User: The target is an RNA-binding protein from Candidatus Magasanikbacteria, possibly just one domain, and the binder is a nanobody.

Target sequence: MPLSFLGDTLKNRIAAQTPLKKQLQASRIVECAKELLLEMFGKEQERNIAALFLKNRTLTISCANSAVAQEVRLRQQEIVNGVNAKIGKNEVDRIRYLL

Starting nanobody: EVQLVESGGGLVQAGDSLRLSCTASGRTFSIDRTAWFRQAPGKEREFVSVIFWDDGIKDYADSVRGRFSISADSAKNTVYLQMNSLKPEDTAVYYCAVGLKDEPPPTLFTEDYSHWGQGTQVTVSS

Co-folded model of the target and the binder:
Amino acid sequence: MPLSFLGDTLKNRIAAQTPLKKQLQASRIVECAKELLLEMFGKEQERNIAALFLKNRTLTISCANSAVAQEVRLRQQEIVNGVNAKIGKNEVDRIRYLL
Amino acid sequence: EVQLVESGGGLVQAGDSLRLSCTASGRTFSIDRTAWFRQAPGKEREFVSVIFWDDGIKDYADSVRGRFSISADSAKNTVYLQMNSLKPEDTAVYYCAVGLKDEPPPTLFTEDYSHWGQGTQVTVSS
Repeated sequence: MPLSFLGDTLKNRIAAQTPLKKQLQASRIVECAKELLLEMFGKEQERNIAALFLKNRTLTISCANSAVAQEVRLRQQEIVNGVNAKIGKNEVDRIRYLL
Repeated sequence: EVQLVESGGGLVQAGDSLRLSCTASGRTFSIDRTAWFRQAPGKEREFVSVIFWDDGIKDYADSVRGRFSISADSAKNTVYLQMNSLKPEDTAVYYCAVGLKDEPPPTLFTEDYSHWGQGTQVTVSS
């Protein structure tokens, strides 16, 4: 039995458990966002910019100060597009910044 | 259409407290977030605080964190800003603003808010 068939079967069982599916999808999206932010802003900004969680297709990002928040704001479409590209589907519509 | 009415401003002494209210009317179901901004004479309008209606997440400017508290009463379509330990540098016109669910992504900047109240004056004397 090919591994892709087993993976597809497990994926279908997870999808039928809607609350668990939402939790797994959100966690994966946040991990993709963490990877993207590291690629976009570099390791030196790792403590200043962090993906926190996804809710209602909005990715919440913490920013250390308003200067960092402005940099994130200027690149917000790049962040949305990059996270969706890493996921392979359109799961994030917008970002939200918190200080 | 969303309309906003601020109230609660006034003249107080340093160390006093005030509570501002922002009551929304009209298409209130479309509101995503409510924020407070302030503008002192000769300065640009600056962010003070925000609350998101769907999850209750709150945020504050560093200059007011620990002294100001934002809250919401969804039954009254009203957002409050409790301002404690007021300082003369808090003197400003305070504006409430709302961002709608179908608007550009939320941020901490004035450009991200489409609907504004007329403002309420807060004056803190020494």

Where is the site?

Expert: It spans the target's strand residues Phe53, Lys55, Thr58 and Arg94 through Leu98, terminal Leu99, and helical Ser66, Ala69, Gln70, Arg73 and Gln76. Numbering is sequential along each chain, without an antibody scheme. Every structure and binding effect here is computed, not measured.

User: Suppose Phe109Ala is introduced into the binder's CDR3. What happens to binding?

Expert: It is predicted to weaken greatly. Phe109 rests against the target's Ala69, Gln70 and Arg73, whereas the alanine candidate has no reliable pose. A methyl group probably cannot cover the helix as the ring does.

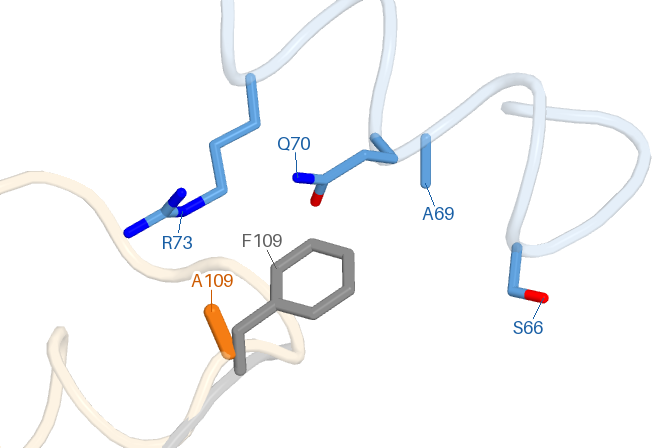
Phe109Ala, overlaid on the earlier pose by target Ala69, Gln70 and Arg73, with the old side chain gray, the new orange and target residues blue. Throughout, dashed lines are the polar contacts of just the one model drawn; the discussion ignores those that don't recur across predictions.

User: Is Leu100Arg with Pro106Leu, both in CDR3, a downgrade from the baseline?

Expert: No, a predicted upgrade, and both carry forward. Pro106 only grazes the target's Tyr97, while leucine lies against Tyr97 and Arg73. Position 100 goes from brushing target Arg94 to no stable contact. Elsewhere, binder Phe47 gains target Leu99, and binder Arg33 no longer sits near the like-charged Arg94, though some other contacts lapse. Neither mutation can be credited alone.

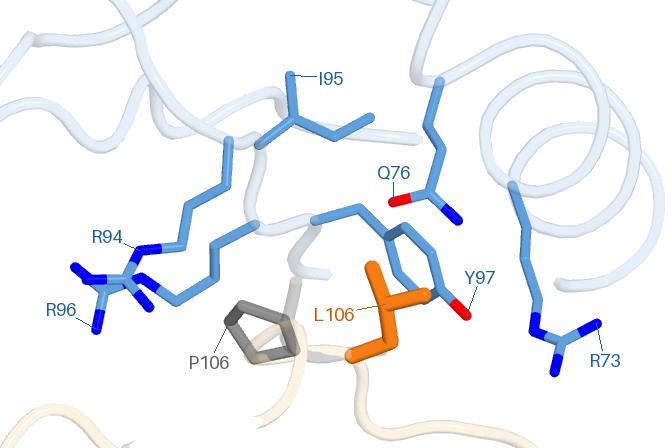
Pro106Leu with target Arg73 and Tyr97.

User: Is binding diminished by Thr107Gly in CDR3?

Expert: No, predicted binding is enhanced, and this becomes the baseline. Both residues merely skim the target's Tyr97, but binder Phe109 gains contact with Ala69 and Tyr97. Glycine may give the loop room or flexibility to seat that ring.

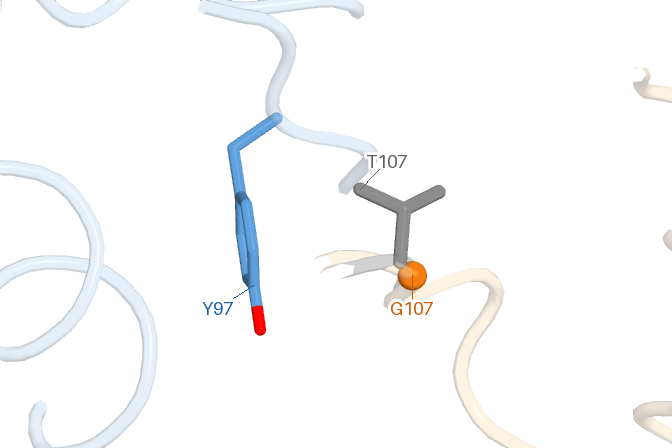
Thr107Gly beside target Tyr97.

User: Does Phe52Pro with Asp59Gln, in CDR2, strengthen or weaken binding?

Expert: The pair is predicted to weaken it severely. Phe52 covers the target's Arg96 and Leu98, while Asp59 touches Leu98 and Leu99 and hydrogen-bonds to Leu99's backbone. The candidate finds no dependable pose. Losing the ring or lengthening the polar side chain could each be responsible.

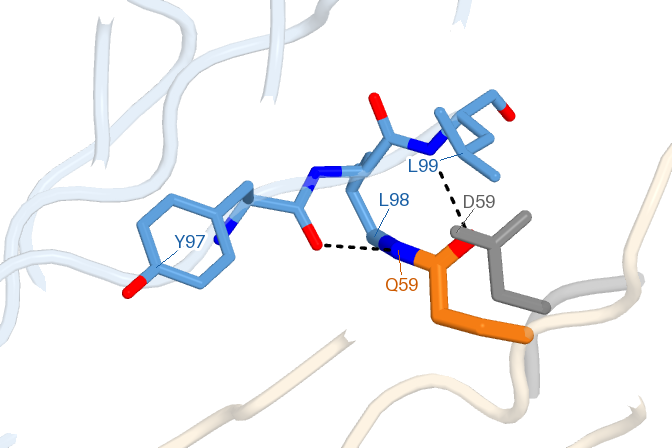
Asp59Gln near target Leu98 and Leu99.

User: What is the expected outcome of Phe52Trp?

Expert: Binding is likely impaired. Tryptophan keeps the target's Arg96 but loses Leu98, suggesting that the larger ring fits this spot less well.

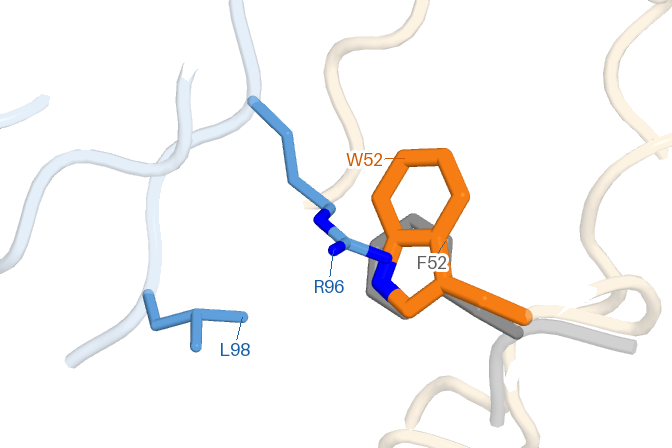
Phe52Trp with target Arg96 and Leu98.

User: Suppose CDR3 takes Pro105Arg. What happens?

Expert: Predicted binding hardly changes, so the baseline stays. Proline lies along the target's Arg94, Ile95 and Arg96; arginine instead approaches the like-charged Arg73. Binder Leu106 trades Tyr97 for Arg94 and Arg96, perhaps offsetting the loss.

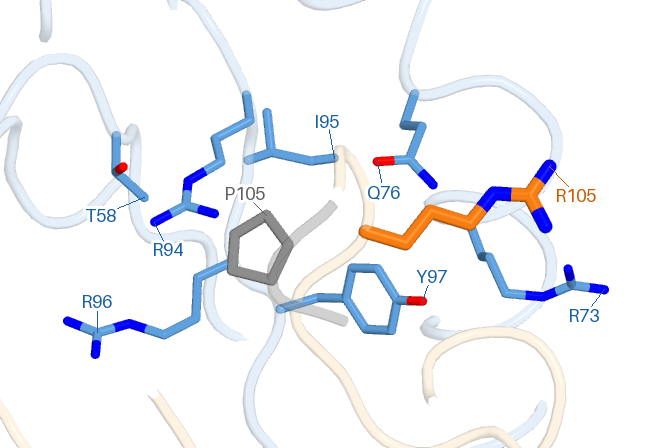
Pro105Arg with target Arg73, Arg94, Ile95 and Arg96.

User: Should Leu106Tyr be considered a downgrade?

Expert: No, it is predicted to be a lateral move, and leucine stays. Leucine presses on the target's Tyr97, while tyrosine lightly touches Ile95, Arg96 and Tyr97. The extra bulk apparently adds no close fit.

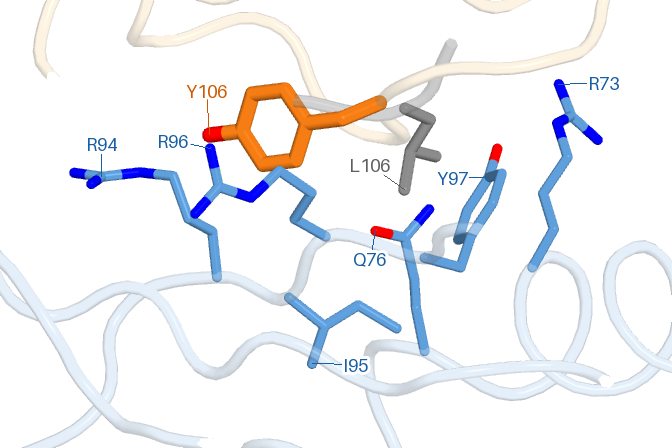
Leu106Tyr with target Ile95, Arg96 and Tyr97.

User: Is binding diminished by Asp59Phe?

Expert: Yes, sharply, in the prediction. Aspartate's hold on the target's Leu98 and Leu99 gives way to an uncertain pose. Phenylalanine is bulkier and its side chain cannot hydrogen-bond, and either could matter.

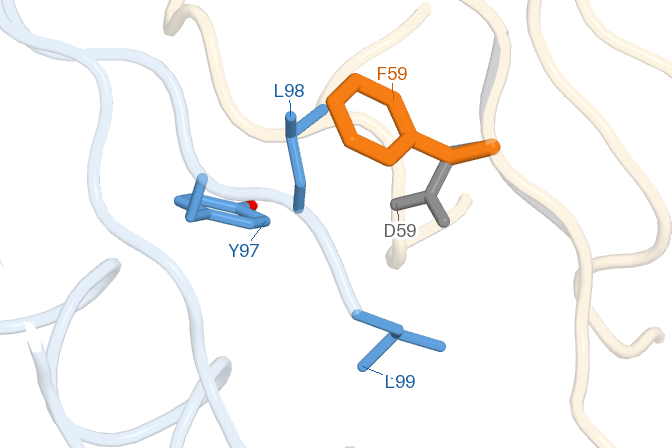
Asp59Phe, overlaid on the earlier pose by target Leu98 and Leu99.

User: Does Ile57Lys in CDR2 strengthen or weaken binding?

Expert: It is predicted to weaken it greatly. Isoleucine nestles against the target's Phe53 and Leu98, and with lysine no trustworthy pose emerges. A charge probably suits this hydrophobic patch poorly.

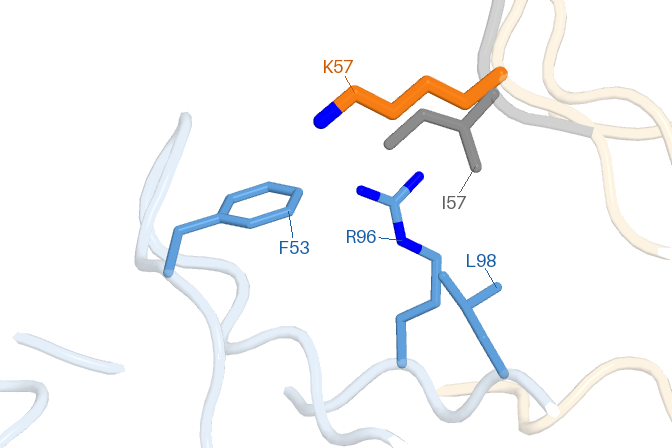
Ile57Lys, overlaid on the earlier pose by target Phe53, Arg96 and Leu98.

User: What is expected of Gly107Arg?

Expert: Binding is likely much impaired, with no settled pose. Glycine scarcely touches the target's Tyr97, so lost contact explains little. Given its earlier advantage over threonine, the loop seems to need smallness or flexibility here.

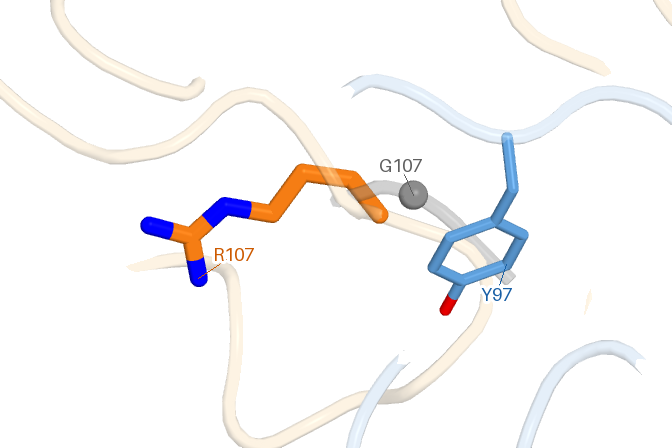
Gly107Arg beside target Tyr97.

User: Suppose Pro105Tyr is introduced. What happens to binding?

Expert: It is predicted to improve, giving a new baseline. Position 105 leaves the target's Arg94–Arg96 stretch for Arg73 and Gln76 on the helix. The backbone of binder Pro104 gains a hydrogen bond to Gln76, and Leu106 shifts from Tyr97 to Arg94 and Arg96. Arginine at 105 produces that shift too, so tyrosine's advantage may come from laying an uncharged ring against Arg73.

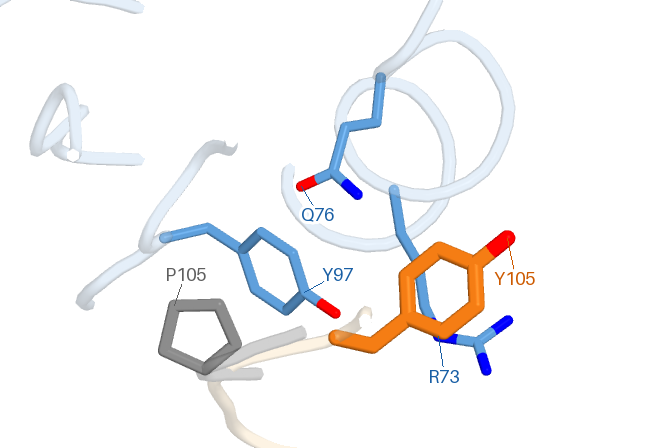
Pro105Tyr with target Arg73, Gln76 and Tyr97, the old binder overlaid on the new pose.

User: Is Leu106Phe a downgrade?

Expert: Yes, a predicted downgrade. Leucine sits on the target's Arg94 and Arg96; phenylalanine reaches Arg73, Gln76, Ile95 and Tyr97 instead. Binder Tyr105 moves off Arg73 onto the strands, and the backbones of binder Glu103 and Pro104 lose hydrogen bonds to Arg94 and Gln76. The new ring appears to displace its neighbor.

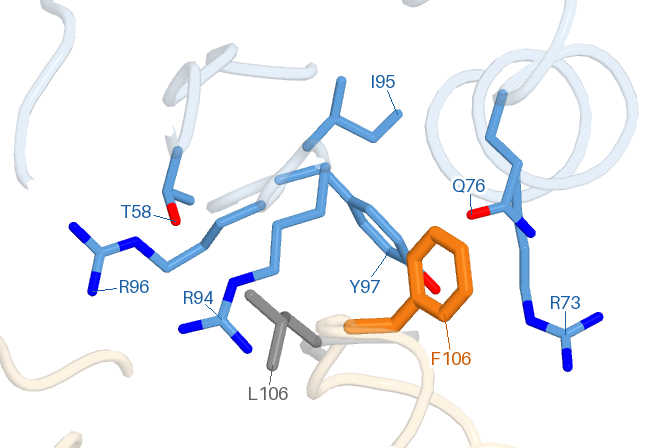
Leu106Phe with target Arg73, Gln76 and Arg94 through Tyr97.

User: Is binding diminished by Leu108Phe in CDR3?

Expert: No, it is predicted to be enhanced, and the mutation joins the baseline. Leucine contacts the target's Tyr97 and Leu99; phenylalanine keeps those and adds Ser66, Ala69 and Leu98, plausibly filling the space between helix and strand. Binder Leu106 also gains a backbone-to-backbone hydrogen bond with Tyr97, although binder Asp112 loses some packing against Arg73.

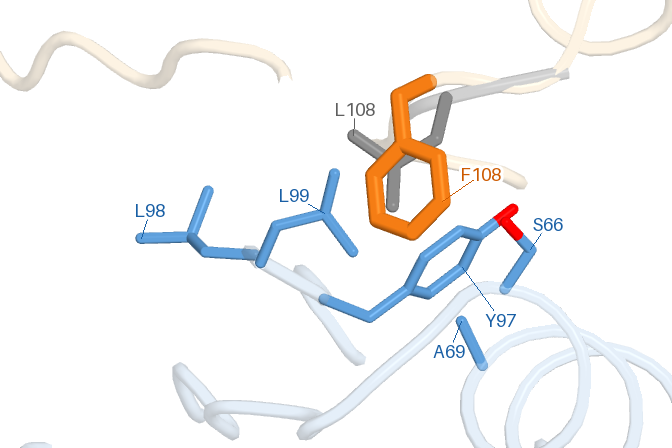
Leu108Phe among target Ser66, Ala69, Tyr97, Leu98 and Leu99.

User: Does Asp59Asn strengthen or weaken binding?

Expert: Neither; predicted binding stays about the same, and aspartate remains. Asparagine preserves the contacts with target Leu98 and Leu99, including the hydrogen bond to the backbone. The negative charge therefore seems dispensable.

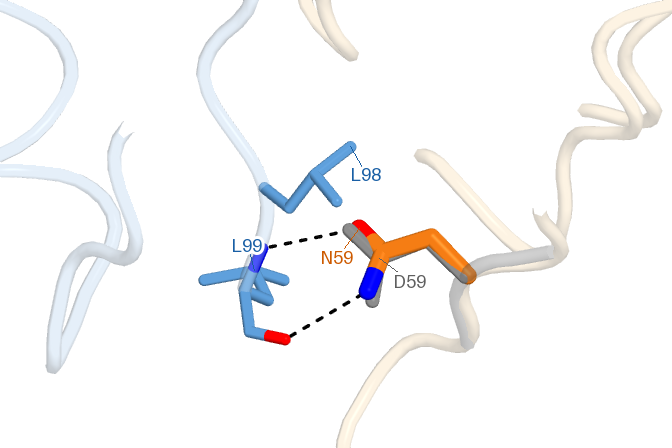
Asp59Asn with target Leu98 and Leu99.

User: What is the expected outcome of Asp59Tyr?

Expert: Binding is likely far poorer. Tyrosine keeps aspartate's contacts, even the hydrogen bond, but its neighbors suffer. Binder Phe47 and Arg65, both in the framework, lose the target's Leu99, and binder Ile57 loses Arg96. Alongside the phenylalanine result, this suggests that a ring crowds the area.

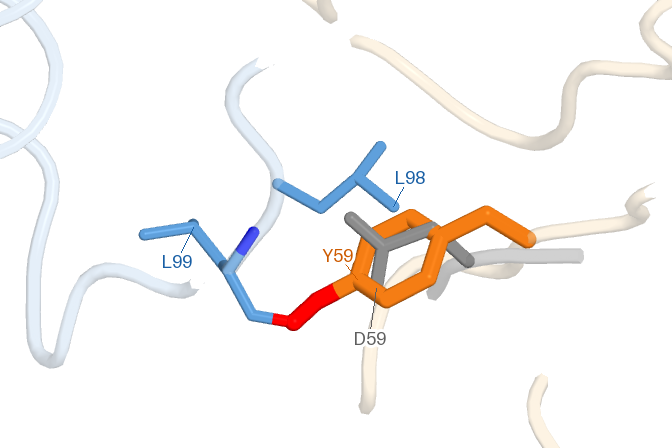
Asp59Tyr with target Leu98 and Leu99.

User: Suppose Ile57Glu comes together with Glu111Gln in CDR3. What happens?

Expert: Binding is predicted to fall steeply, with no reliable pose. In the baseline, Ile57 leans on the target's Phe53 and Arg96, while Glu111 just brushes Arg73. A charge at 57 is the likelier cause, given the lysine result, but the pairing leaves that unproven.

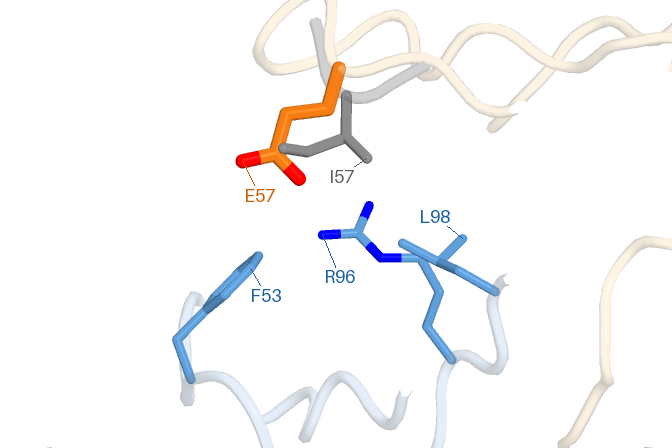
Ile57Glu, overlaid on the earlier pose by target Phe53, Arg96 and Leu98.

User: Should Phe108Trp be considered a downgrade?

Expert: Yes, a large predicted one. Phenylalanine fits among the target's Ser66, Ala69 and Tyr97 through Leu99, whereas tryptophan leaves the pose in doubt. The space that accepts one ring may be too tight for a fused pair.

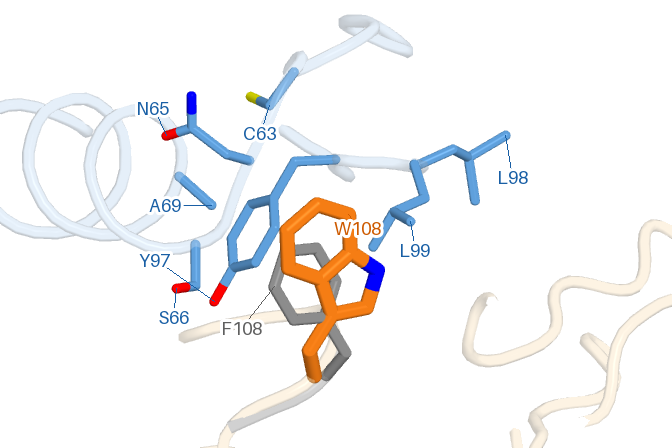
Phe108Trp with target Ser66, Ala69, Tyr97, Leu98 and Leu99.

User: Is binding diminished by Phe52Val?

Expert: Yes, predicted binding drops markedly. The nanobody adopts a different pose, with valine grazing the target's Ser66 instead of covering Arg96 and Leu98. Valine is probably too short to bridge them.

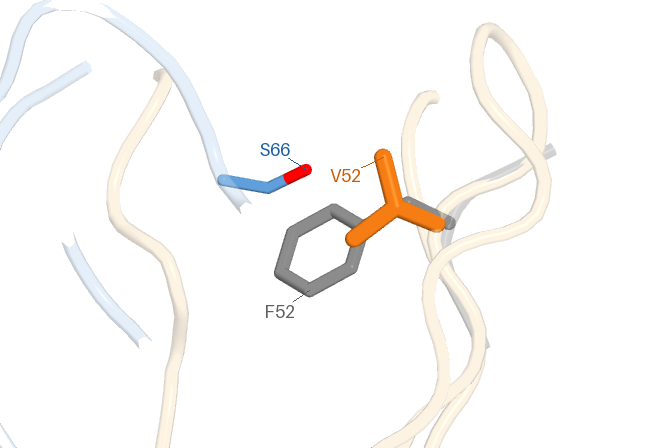
Phe52Val near target Ser66, the old binder overlaid on the new pose.

User: Does Glu111Met with Asp112Val, in CDR3, strengthen or weaken binding?

Expert: The pair is predicted to weaken it greatly, leaving no convincing pose. Glu111 only skims the target's Arg73, but Asp112 forms a salt bridge with it and hydrogen-bonds to Tyr97. Valine's side chain can do neither, which may explain the result, though the mutations are not separated.

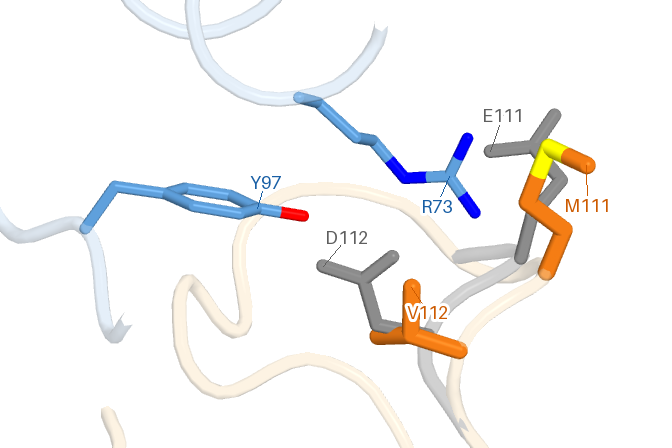
Glu111Met and Asp112Val, overlaid on the earlier pose by target Arg73 and Tyr97.

User: Which design is best overall?

Expert: The one carrying Leu100Arg, Pro105Tyr, Pro106Leu, Thr107Gly and Leu108Phe, all in CDR3. It is predicted to be far better than the start, with a confidently modelled interface.

Final nanobody: EVQLVESGGGLVQAGDSLRLSCTASGRTFSIDRTAWFRQAPGKEREFVSVIFWDDGIKDYADSVRGRFSISADSAKNTVYLQMNSLKPEDTAVYYCAVGRKDEPYLGFFTEDYSHWGQGTQVTVSS

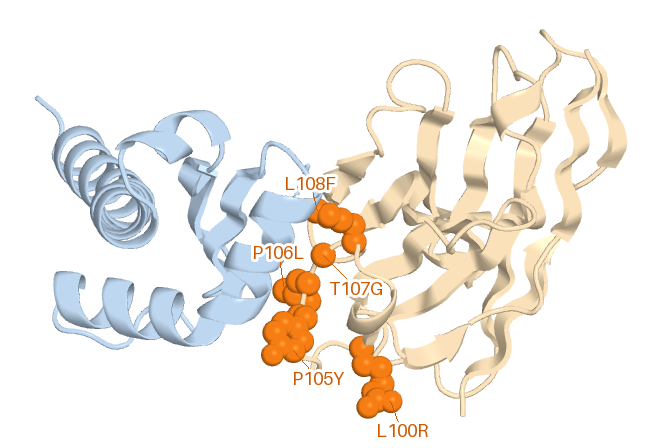
The final complex, with the target pale blue, the binder pale orange and side chains that differ from the start as orange spheres.

User: What does this target want from a binder?

Expert: The predictions favor well-sized hydrophobic side chains across its helix and last strand. In the binder's CDR3, that means Tyr105 against target Arg73 and Gln76, Leu106 along the strand, Phe108 between helix and strand, and Phe109 on the helix, with glycine at 107. In CDR2, they favor Phe52 over target Arg96 and Leu98, hydrophobic Ile57 against Phe53, and a small polar aspartate or asparagine at 59 beside Leu99.

Around this core, binder Asp32, Asp55 and Asp112 pair with target Arg94, Arg96 and Arg73, respectively, though none is changed on its own. The predictions argue against shrinking binder positions 52 or 109, tryptophan at 52 or 108, charge at 57, rings at 59, phenylalanine at 106 next to Tyr105, bulk at 107, and replacing both acids at 111 and 112 with hydrophobic residues.